Student: An arginine stands at the edge of this site on TsaE, a tRNA threonylcarbamoyladenosine biosynthesis protein from Verrucomicrobiae.

The target is: MNGSFHAATEAEMIAVGRAFAARLKGGDVVALDGDLGAGKTHFCKGLAAGLGSDDEVTSPTFALVQEYRGGKWPVFHFDWYRLEDAGELLGIGWDDYLDEGGIILVEWSEKFPALLPPSTYVLAFRIQPDGVRHISLSRR

The starting 68-residue minibinder is: QEEEEEEELLEFAKEIYRDVKEVSGGGVSLTALIYAILFIFYFDENGRPLSEEELERLAAKFEEKAAQ

The predicted pose of the binder on its target:
Amino acid sequence: MNGSFHAATEAEMIAVGRAFAARLKGGDVVALDGDLGAGKTHFCKGLAAGLGSDDEVTSPTFALVQEYRGGKWPVFHFDWYRLEDAGELLGIGWDDYLDEGGIILVEWSEKFPALLPPSTYVLAFRIQPDGVRHISLSRR
Amino acid sequence: QEEEEEEELLEFAKEIYRDVKEVSGGGVSLTALIYAILFIFYFDENGRPLSEEELERLAAKFEEKAAQ
């Protein structure tokens, strides 16, 4: 399934993330593709809150993975940008996270597309010339 | 059954709108949120996204209900 929608503000991106959380079930993986500053972190804030987590959501710049707990499912938020190969991702326990049955968010998922499950949601975030964010949704 | 599903989606949209507006102090459009929700949840019988025309029609219907 493919399509797109727009978010004009950070608050709208948070709202859309919260709405998207209601579609998710334990074990789902969401790939968050697109440029820096396109709203991925605000979408993740909304998503984690939509699942009921009060944890602070920030970019996993140095941690490689952050966990948001307290909600309906744990959320495991990955950033693959700094990983040099798939072996490093497996070494930090990617398979174990997949098996835990929480929600997995992956930024920079295009680095290792073969490691994404077949039914992964793919969200592509773009900044349009007028500053509005455009989000495309598909499934692999 | 269709009317009940539409009312559930509208109440869901309103709930999110209120919660985000309370935290952010504004900057969220109920109209934009309704459109996104319809896109996320509404599919035709074959699992395809609704056409742009159908989404616009439903969004207008939901906006009218929200004004009541």

How do they meet?

Tutor: That arginine, Arg23, touches binder Ile40, Phe41 and Phe43. Nearby, the binder's first two helices cover target Ala15, Ala19 and Phe5. All these structures are computer models, and every binding outcome is predicted from them rather than measured. Each trial mutates the best binder so far, the reference.

Student: True or false: Ile16Leu+Gly26Tyr+Ser29Thr weakens predicted binding.

Tutor: True. Ile16 originally lies against target Ala15, Arg18 and Ala19, Gly26 grazes Ala11, and Ser29 makes a backbone hydrogen bond with Glu12. The variant cannot be placed reliably, so the cause is unresolved.

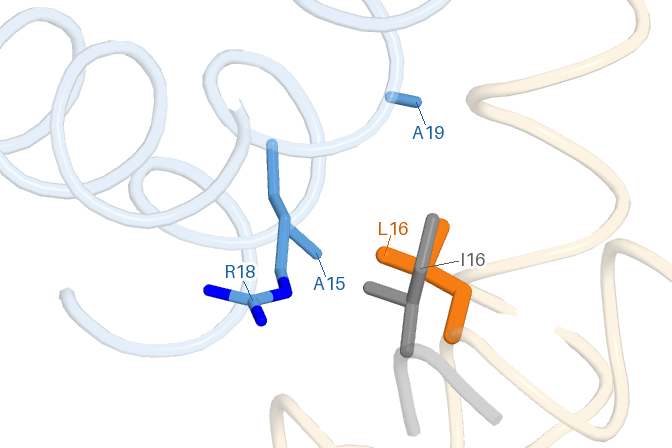
Ile16Leu, with the old side chain gray, the new one orange, and target Ala15, Arg18 and Ala19 blue. These views use one predicted model apiece and draw its polar contacts as dashes; only those that persist from model to model count as bonds in the text.

Student: Is predicted binding lower or higher after Asp19Tyr+Gly47Tyr?

Tutor: Lower, with no trustworthy pose. Neutral tyrosine cannot reproduce Asp19's salt bridge to target Arg18. Gly47 has no lasting target contact, but replacing it might strain its loop.

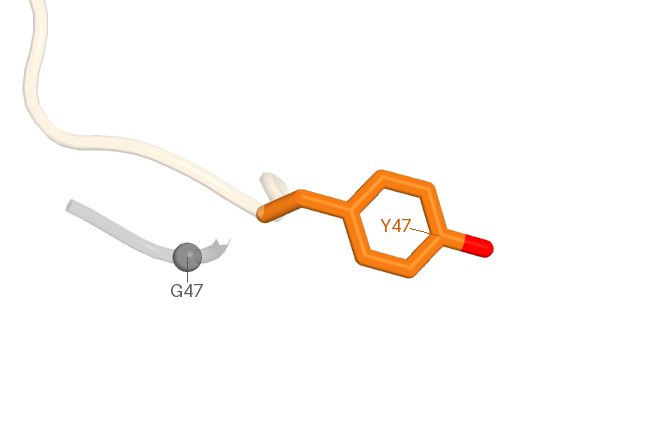
Gly47Tyr, overlaid on the reference pose.

Student: Does the model favour or disfavour Phe43Ala?

Tutor: It disfavours it. Alanine removes the ring resting on target Arg23, and docking becomes uncertain, suggesting that this loop position needs bulk.

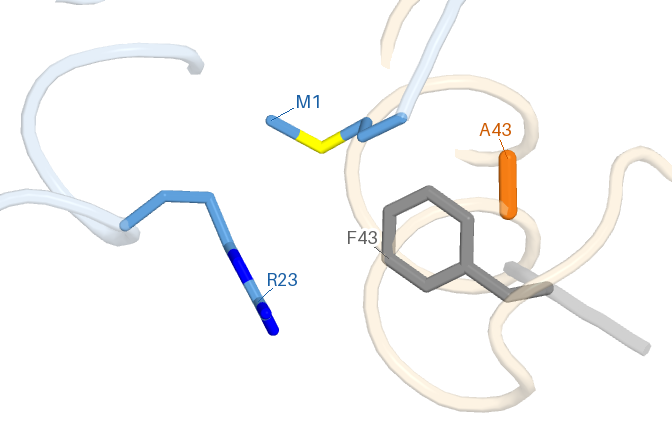
Phe43Ala beside target Met1 and Arg23.

Student: Is Ile16Phe predicted to bind worse than the reference?

Tutor: Yes, worse. Isoleucine fits against the target helix at Ala15, Arg18 and Ala19. A ring may be too large there, though no dependable structure confirms that.

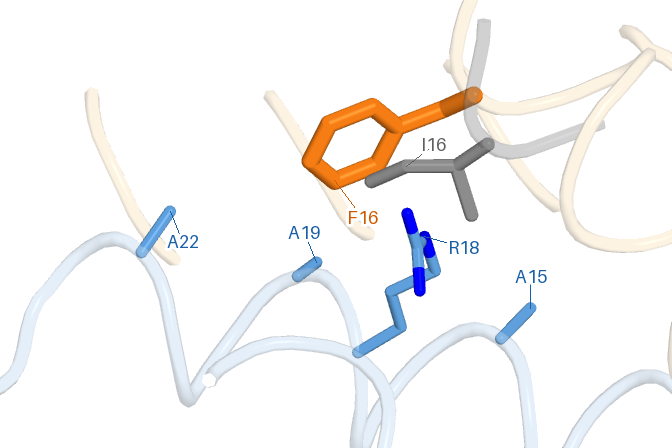
Ile16Phe with target Ala15, Arg18, Ala19 and Ala22.

Student: Does Ile16Leu+Phe41Met+Phe43Arg leave predicted affinity intact?

Tutor: No, it drops, and the pose is unclear. Besides reshaping position 16, this removes two rings touching target Arg23 and introduces a potentially repulsive positive charge. Any of these could contribute.

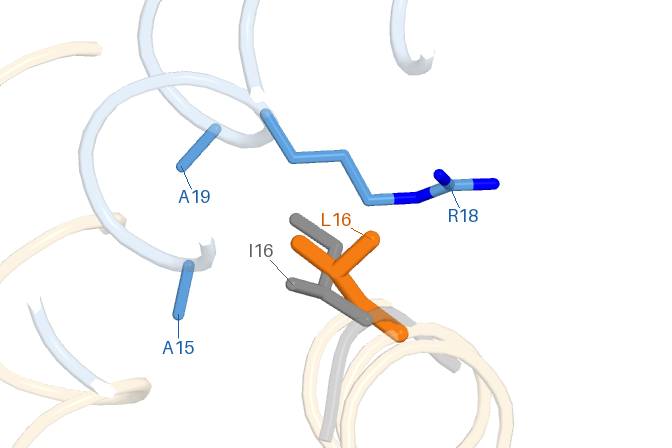
Ile16Leu facing target Ala15, Arg18 and Ala19.

Student: True or false: Phe12Val+Ala36Leu makes a weaker binder in the model.

Tutor: True. Phe12 covers target Ala19 and Ala22, while Ala36 sits against target Phe5. Valine may leave a gap or leucine may crowd, but no reliable complex shows which.

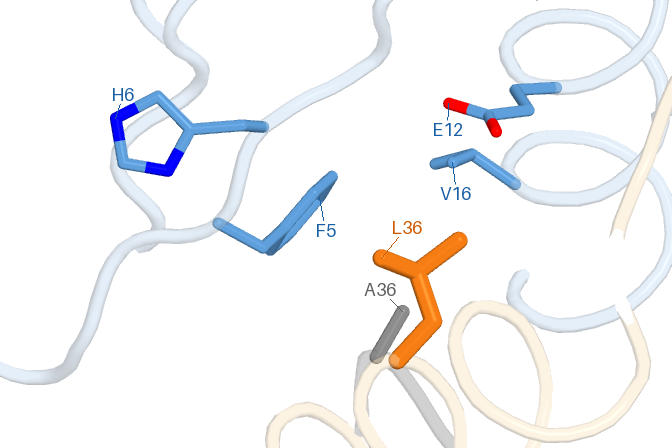
Ala36Leu near target Phe5, His6, Glu12 and Val16.

Student: Is computed binding lower or higher after Gly27Ile+Glu45Asp+Glu52Asp?

Tutor: Much higher, making this the reference. Ile27 grazes target Ala11 and loses glycine's backbone hydrogen bond to Thr9. Neither glutamate had a steady partner, nor does Asp45, but Asp52 hydrogen-bonds to target Ser4. Other contacts shift: binder Phe39 gains target Val16, while binder Ser29 loses its bond. No single mutation can take the credit.

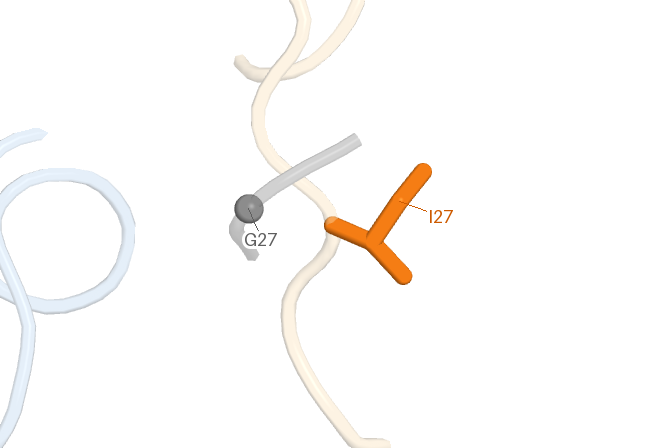
Gly27Ile, with the old binder overlaid on the new pose.

Student: Does Val28Tyr+Tyr35Gln+Phe39Gln favour or disfavour modelled binding?

Tutor: It strongly disfavours it, leaving no credible pose. Val28 meets the target helix, Tyr35 touches target Phe5, and Phe39 spreads across the target's strands. Polar glutamines may suit that hydrophobic surface poorly, or Tyr28 may crowd the helix.

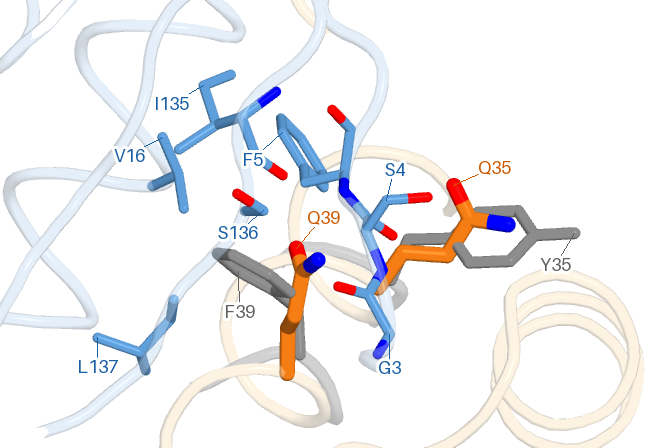
Phe39Gln+Tyr35Gln on the reference pose, near target Phe5, Val16 and Leu137.

Student: Is Asp44Val expected to bind worse than the reference?

Tutor: Yes, far worse. Contacts don't explain it: Asp44 has no steady target partner here, and the variant's placement is uncertain. Perhaps aspartate supports the loop's shape.

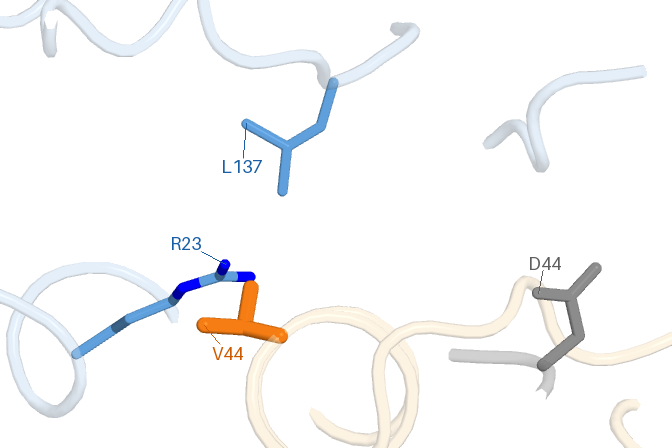
Asp44Val on the reference pose, with target Arg23 and Leu137.

Student: Does Phe41Leu preserve predicted affinity?

Tutor: No, it falls sharply. Phe41 lies against target Ala22 and Arg23, and leucine yields no convincing complex. Hydrophobicity alone seems insufficient; the flat ring probably matters.

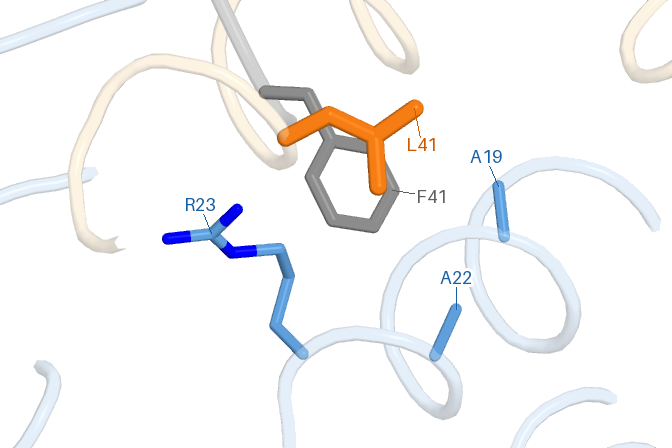
Phe41Leu beside target Ala19, Ala22 and Arg23.

Student: True or false: Phe39Val weakens computed binding.

Tutor: False, it strengthens it and is carried forward. Valine keeps target Gly3, Ser4 and Phe5 but gives up Val16 and Ile135 through Leu137. Meanwhile, binder Ile27 and Ser29 recover backbone hydrogen bonds to target Thr9 and Glu12. A smaller side chain may let the whole binder seat better.

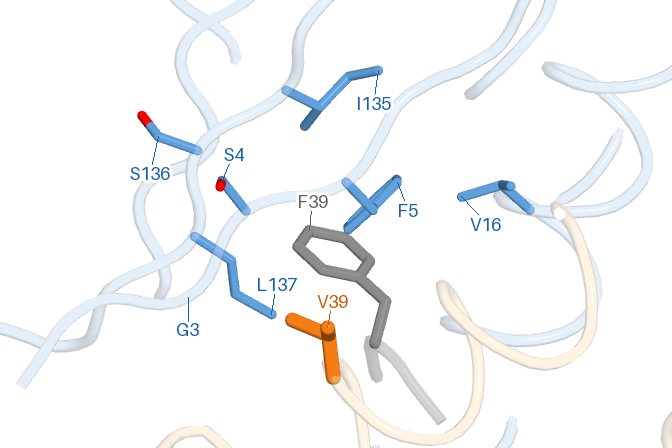
Phe39Val among target Gly3, Ser4, Phe5, Val16 and Leu137.

Student: Is predicted binding lower or higher after Val39Leu+Phe43Leu?

Tutor: Much lower. Leu39 keeps valine's partners. Phe43 by now rests on target Tyr121, Leu137, Ser138 and Arg139, whereas Leu43 reaches only Met1. Losing that patch is a plausible cause, though neither mutation is isolated.

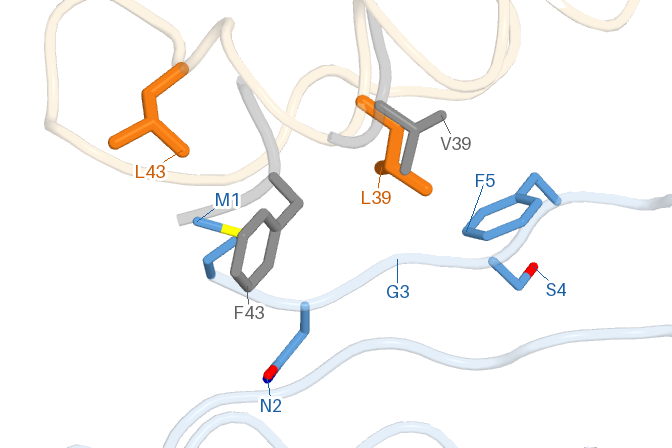
Val39Leu+Phe43Leu near target Met1 through Phe5, with the old binder on the new pose.

Student: Does the model favour or disfavour Ser29Asn+Ile40Gln+Phe41Leu?

Tutor: It heavily disfavours it and settles on no pose. Ser29 bonds to target Glu12, and Ile40 contacts target Phe20 and Arg23, where glutamine may be too polar. But Phe41Leu, already harmful alone, might suffice.

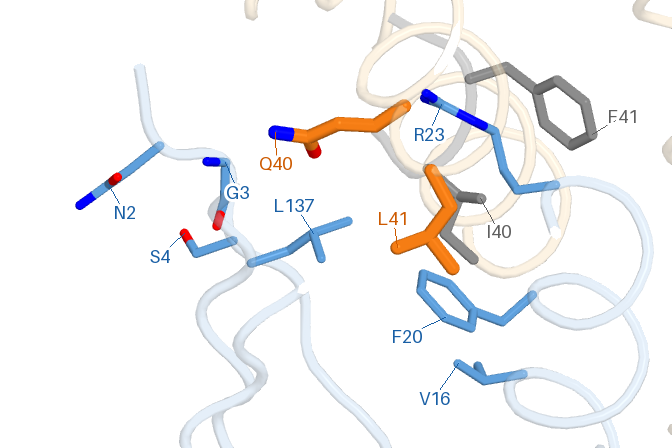
Ile40Gln+Phe41Leu on the reference pose, near target Val16, Phe20 and Arg23.

Student: Is Val20Ile+Leu33Ser+Ile40Ala a worse predicted binder than the reference?

Tutor: Yes, far worse, with uncertain docking. Val20 and Leu33 cover target Ala15, and Ile40 covers target Phe20. Serine and alanine probably remove useful hydrophobic packing, while Ile20 adds bulk.

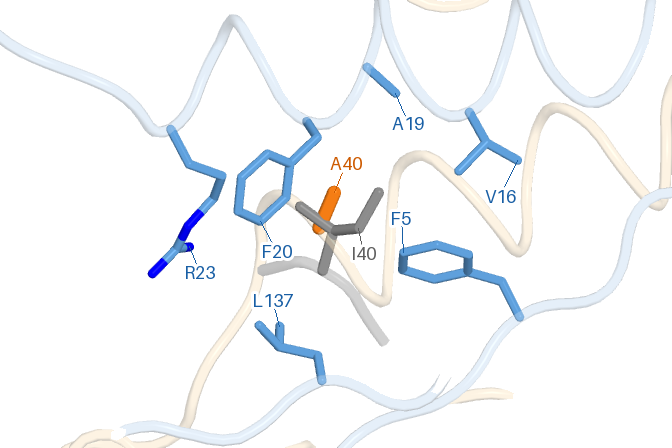
Ile40Ala with target Phe5, Val16, Phe20 and Arg23.

Student: Does Tyr35Arg+Pro49Ala leave computed affinity unchanged?

Tutor: No, it increases, and this becomes the reference. Arg35 loses tyrosine's faint contact with target Ser4 and Phe5; Ala49 only brushes target Met1 through Gly3, where proline leaned on Met1. The benefit may be indirect: binder Ile40 gains target Phe5, and target Arg23 gains a backbone hydrogen bond with binder Phe43 while switching its salt bridge from Asp44 to Asp45.

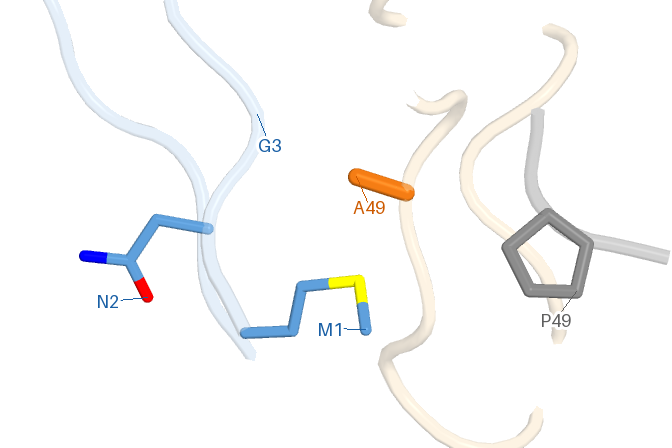
Pro49Ala near target Met1, Asn2 and Gly3, with the old binder on the new pose.

Student: True or false: Ile27Pro+Leu58Lys weakens predicted binding.

Tutor: False; it barely shifts, so the reference stays. Proline keeps the backbone hydrogen bond to target Thr9 and adds packing there, without evident benefit. Position 58 remains off the interface.

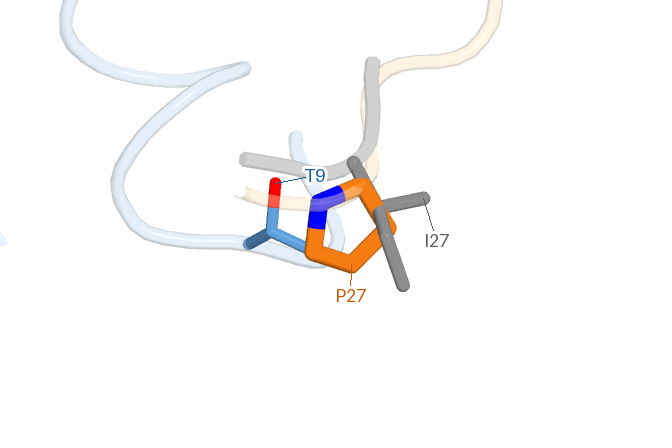
Ile27Pro beside target Thr9.

Student: Is modelled binding lower or higher after Asp44Val+Arg48Ile?

Tutor: Far lower. Asp44 only skims target Arg23, Arg48 has no regular target contact, and the variant lacks a reliable pose, so contacts explain little. Swapping charged residues for hydrophobic ones may distort this loop.

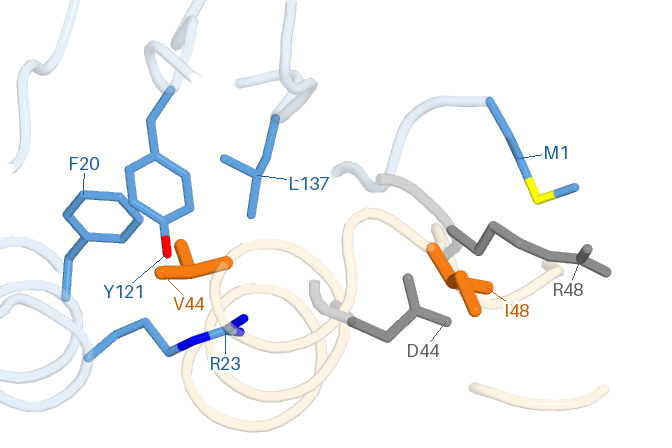
Asp44Val+Arg48Ile on the reference pose, near target Met1, Arg23 and Tyr121.

Student: Does Ser24Val+Ala32Asn+Leu38Ala favour or disfavour predicted binding?

Tutor: It strongly disfavours it. Formerly marginal positions gain contacts, Val24 with target Ile14 and Asn32 through a hydrogen bond to target Glu12. Yet binder Ala36, Val39 and Ile40 lose target Val16, Ser4 and Phe5, respectively. The new bulk may displace the second helix, or Leu38, though off the interface, may support the fold.

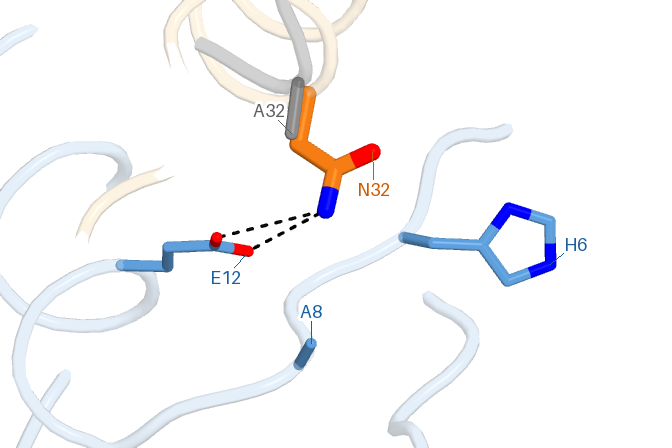
Ala32Asn near target His6, Ala8 and Glu12.

Student: Is Asp44Val alone predicted to bind worse than the present reference?

Tutor: Yes, worse. Valine nestles against target Arg23 and Tyr121, where aspartate made little contact, but binder Ile40 and Phe43 lose their backbone hydrogen bonds to Arg23. That again suggests aspartate helps shape the loop.

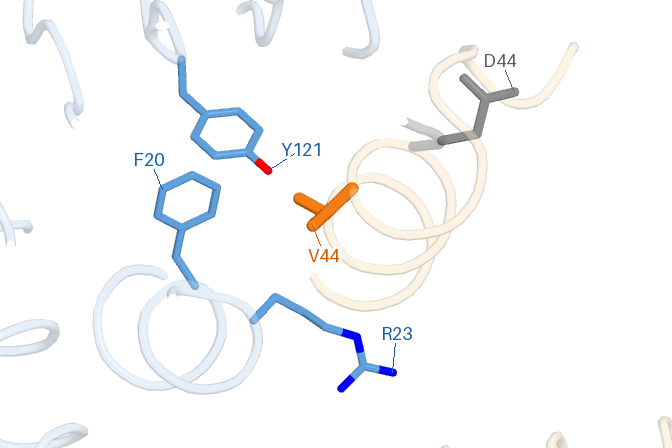
Asp44Val near target Phe20, Arg23 and Tyr121, with the old binder on the new pose.

Student: Which design comes out best overall?

Tutor: The one carrying Gly27Ile+Tyr35Arg+Phe39Val+Glu45Asp+Pro49Ala+Glu52Asp, predicted to bind far better than the start, with a confidently modelled interface.

Its sequence is: QEEEEEEELLEFAKEIYRDVKEVSGGIVSLTALIRAILVIFYFDDNGRALSDEELERLAAKFEEKAAQ

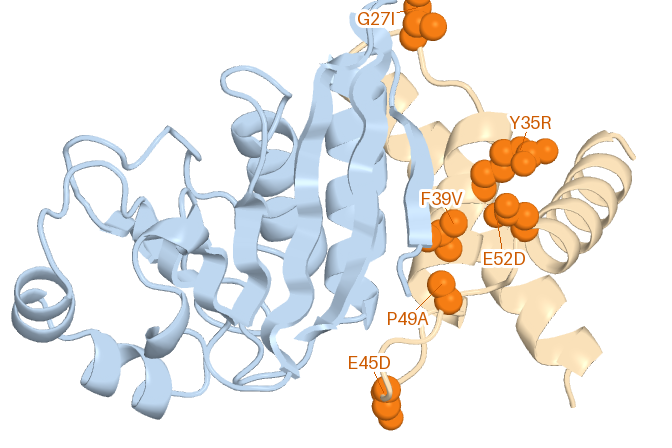
The final complex, with the target pale blue, the binder pale orange and side chains differing from the start as orange spheres.

Student: What does this target want from a binder?

Tutor: The predictions favour close hydrophobic packing over its alanine-rich helix, supplied by binder Phe12, Ile16, Val20, Leu33 and Ile37, with acidic Asp19 pairing with target Arg18. Against target Phe5 they favour compact side chains, Ala36 and especially Val39, beside hydrophobic Ile40. Binder positions 27 and 29 contribute backbone hydrogen bonds.

Around target Arg23, they favour aromatic rings at binder 41 and 43, aspartate at 44, and a loop that offers backbone hydrogen bonds and Asp45's salt bridge. Avoid phenylalanine at 16, leucine at 41, alanine at 43 and valine at 44, and be wary of new contacts that come at the cost of these central ones.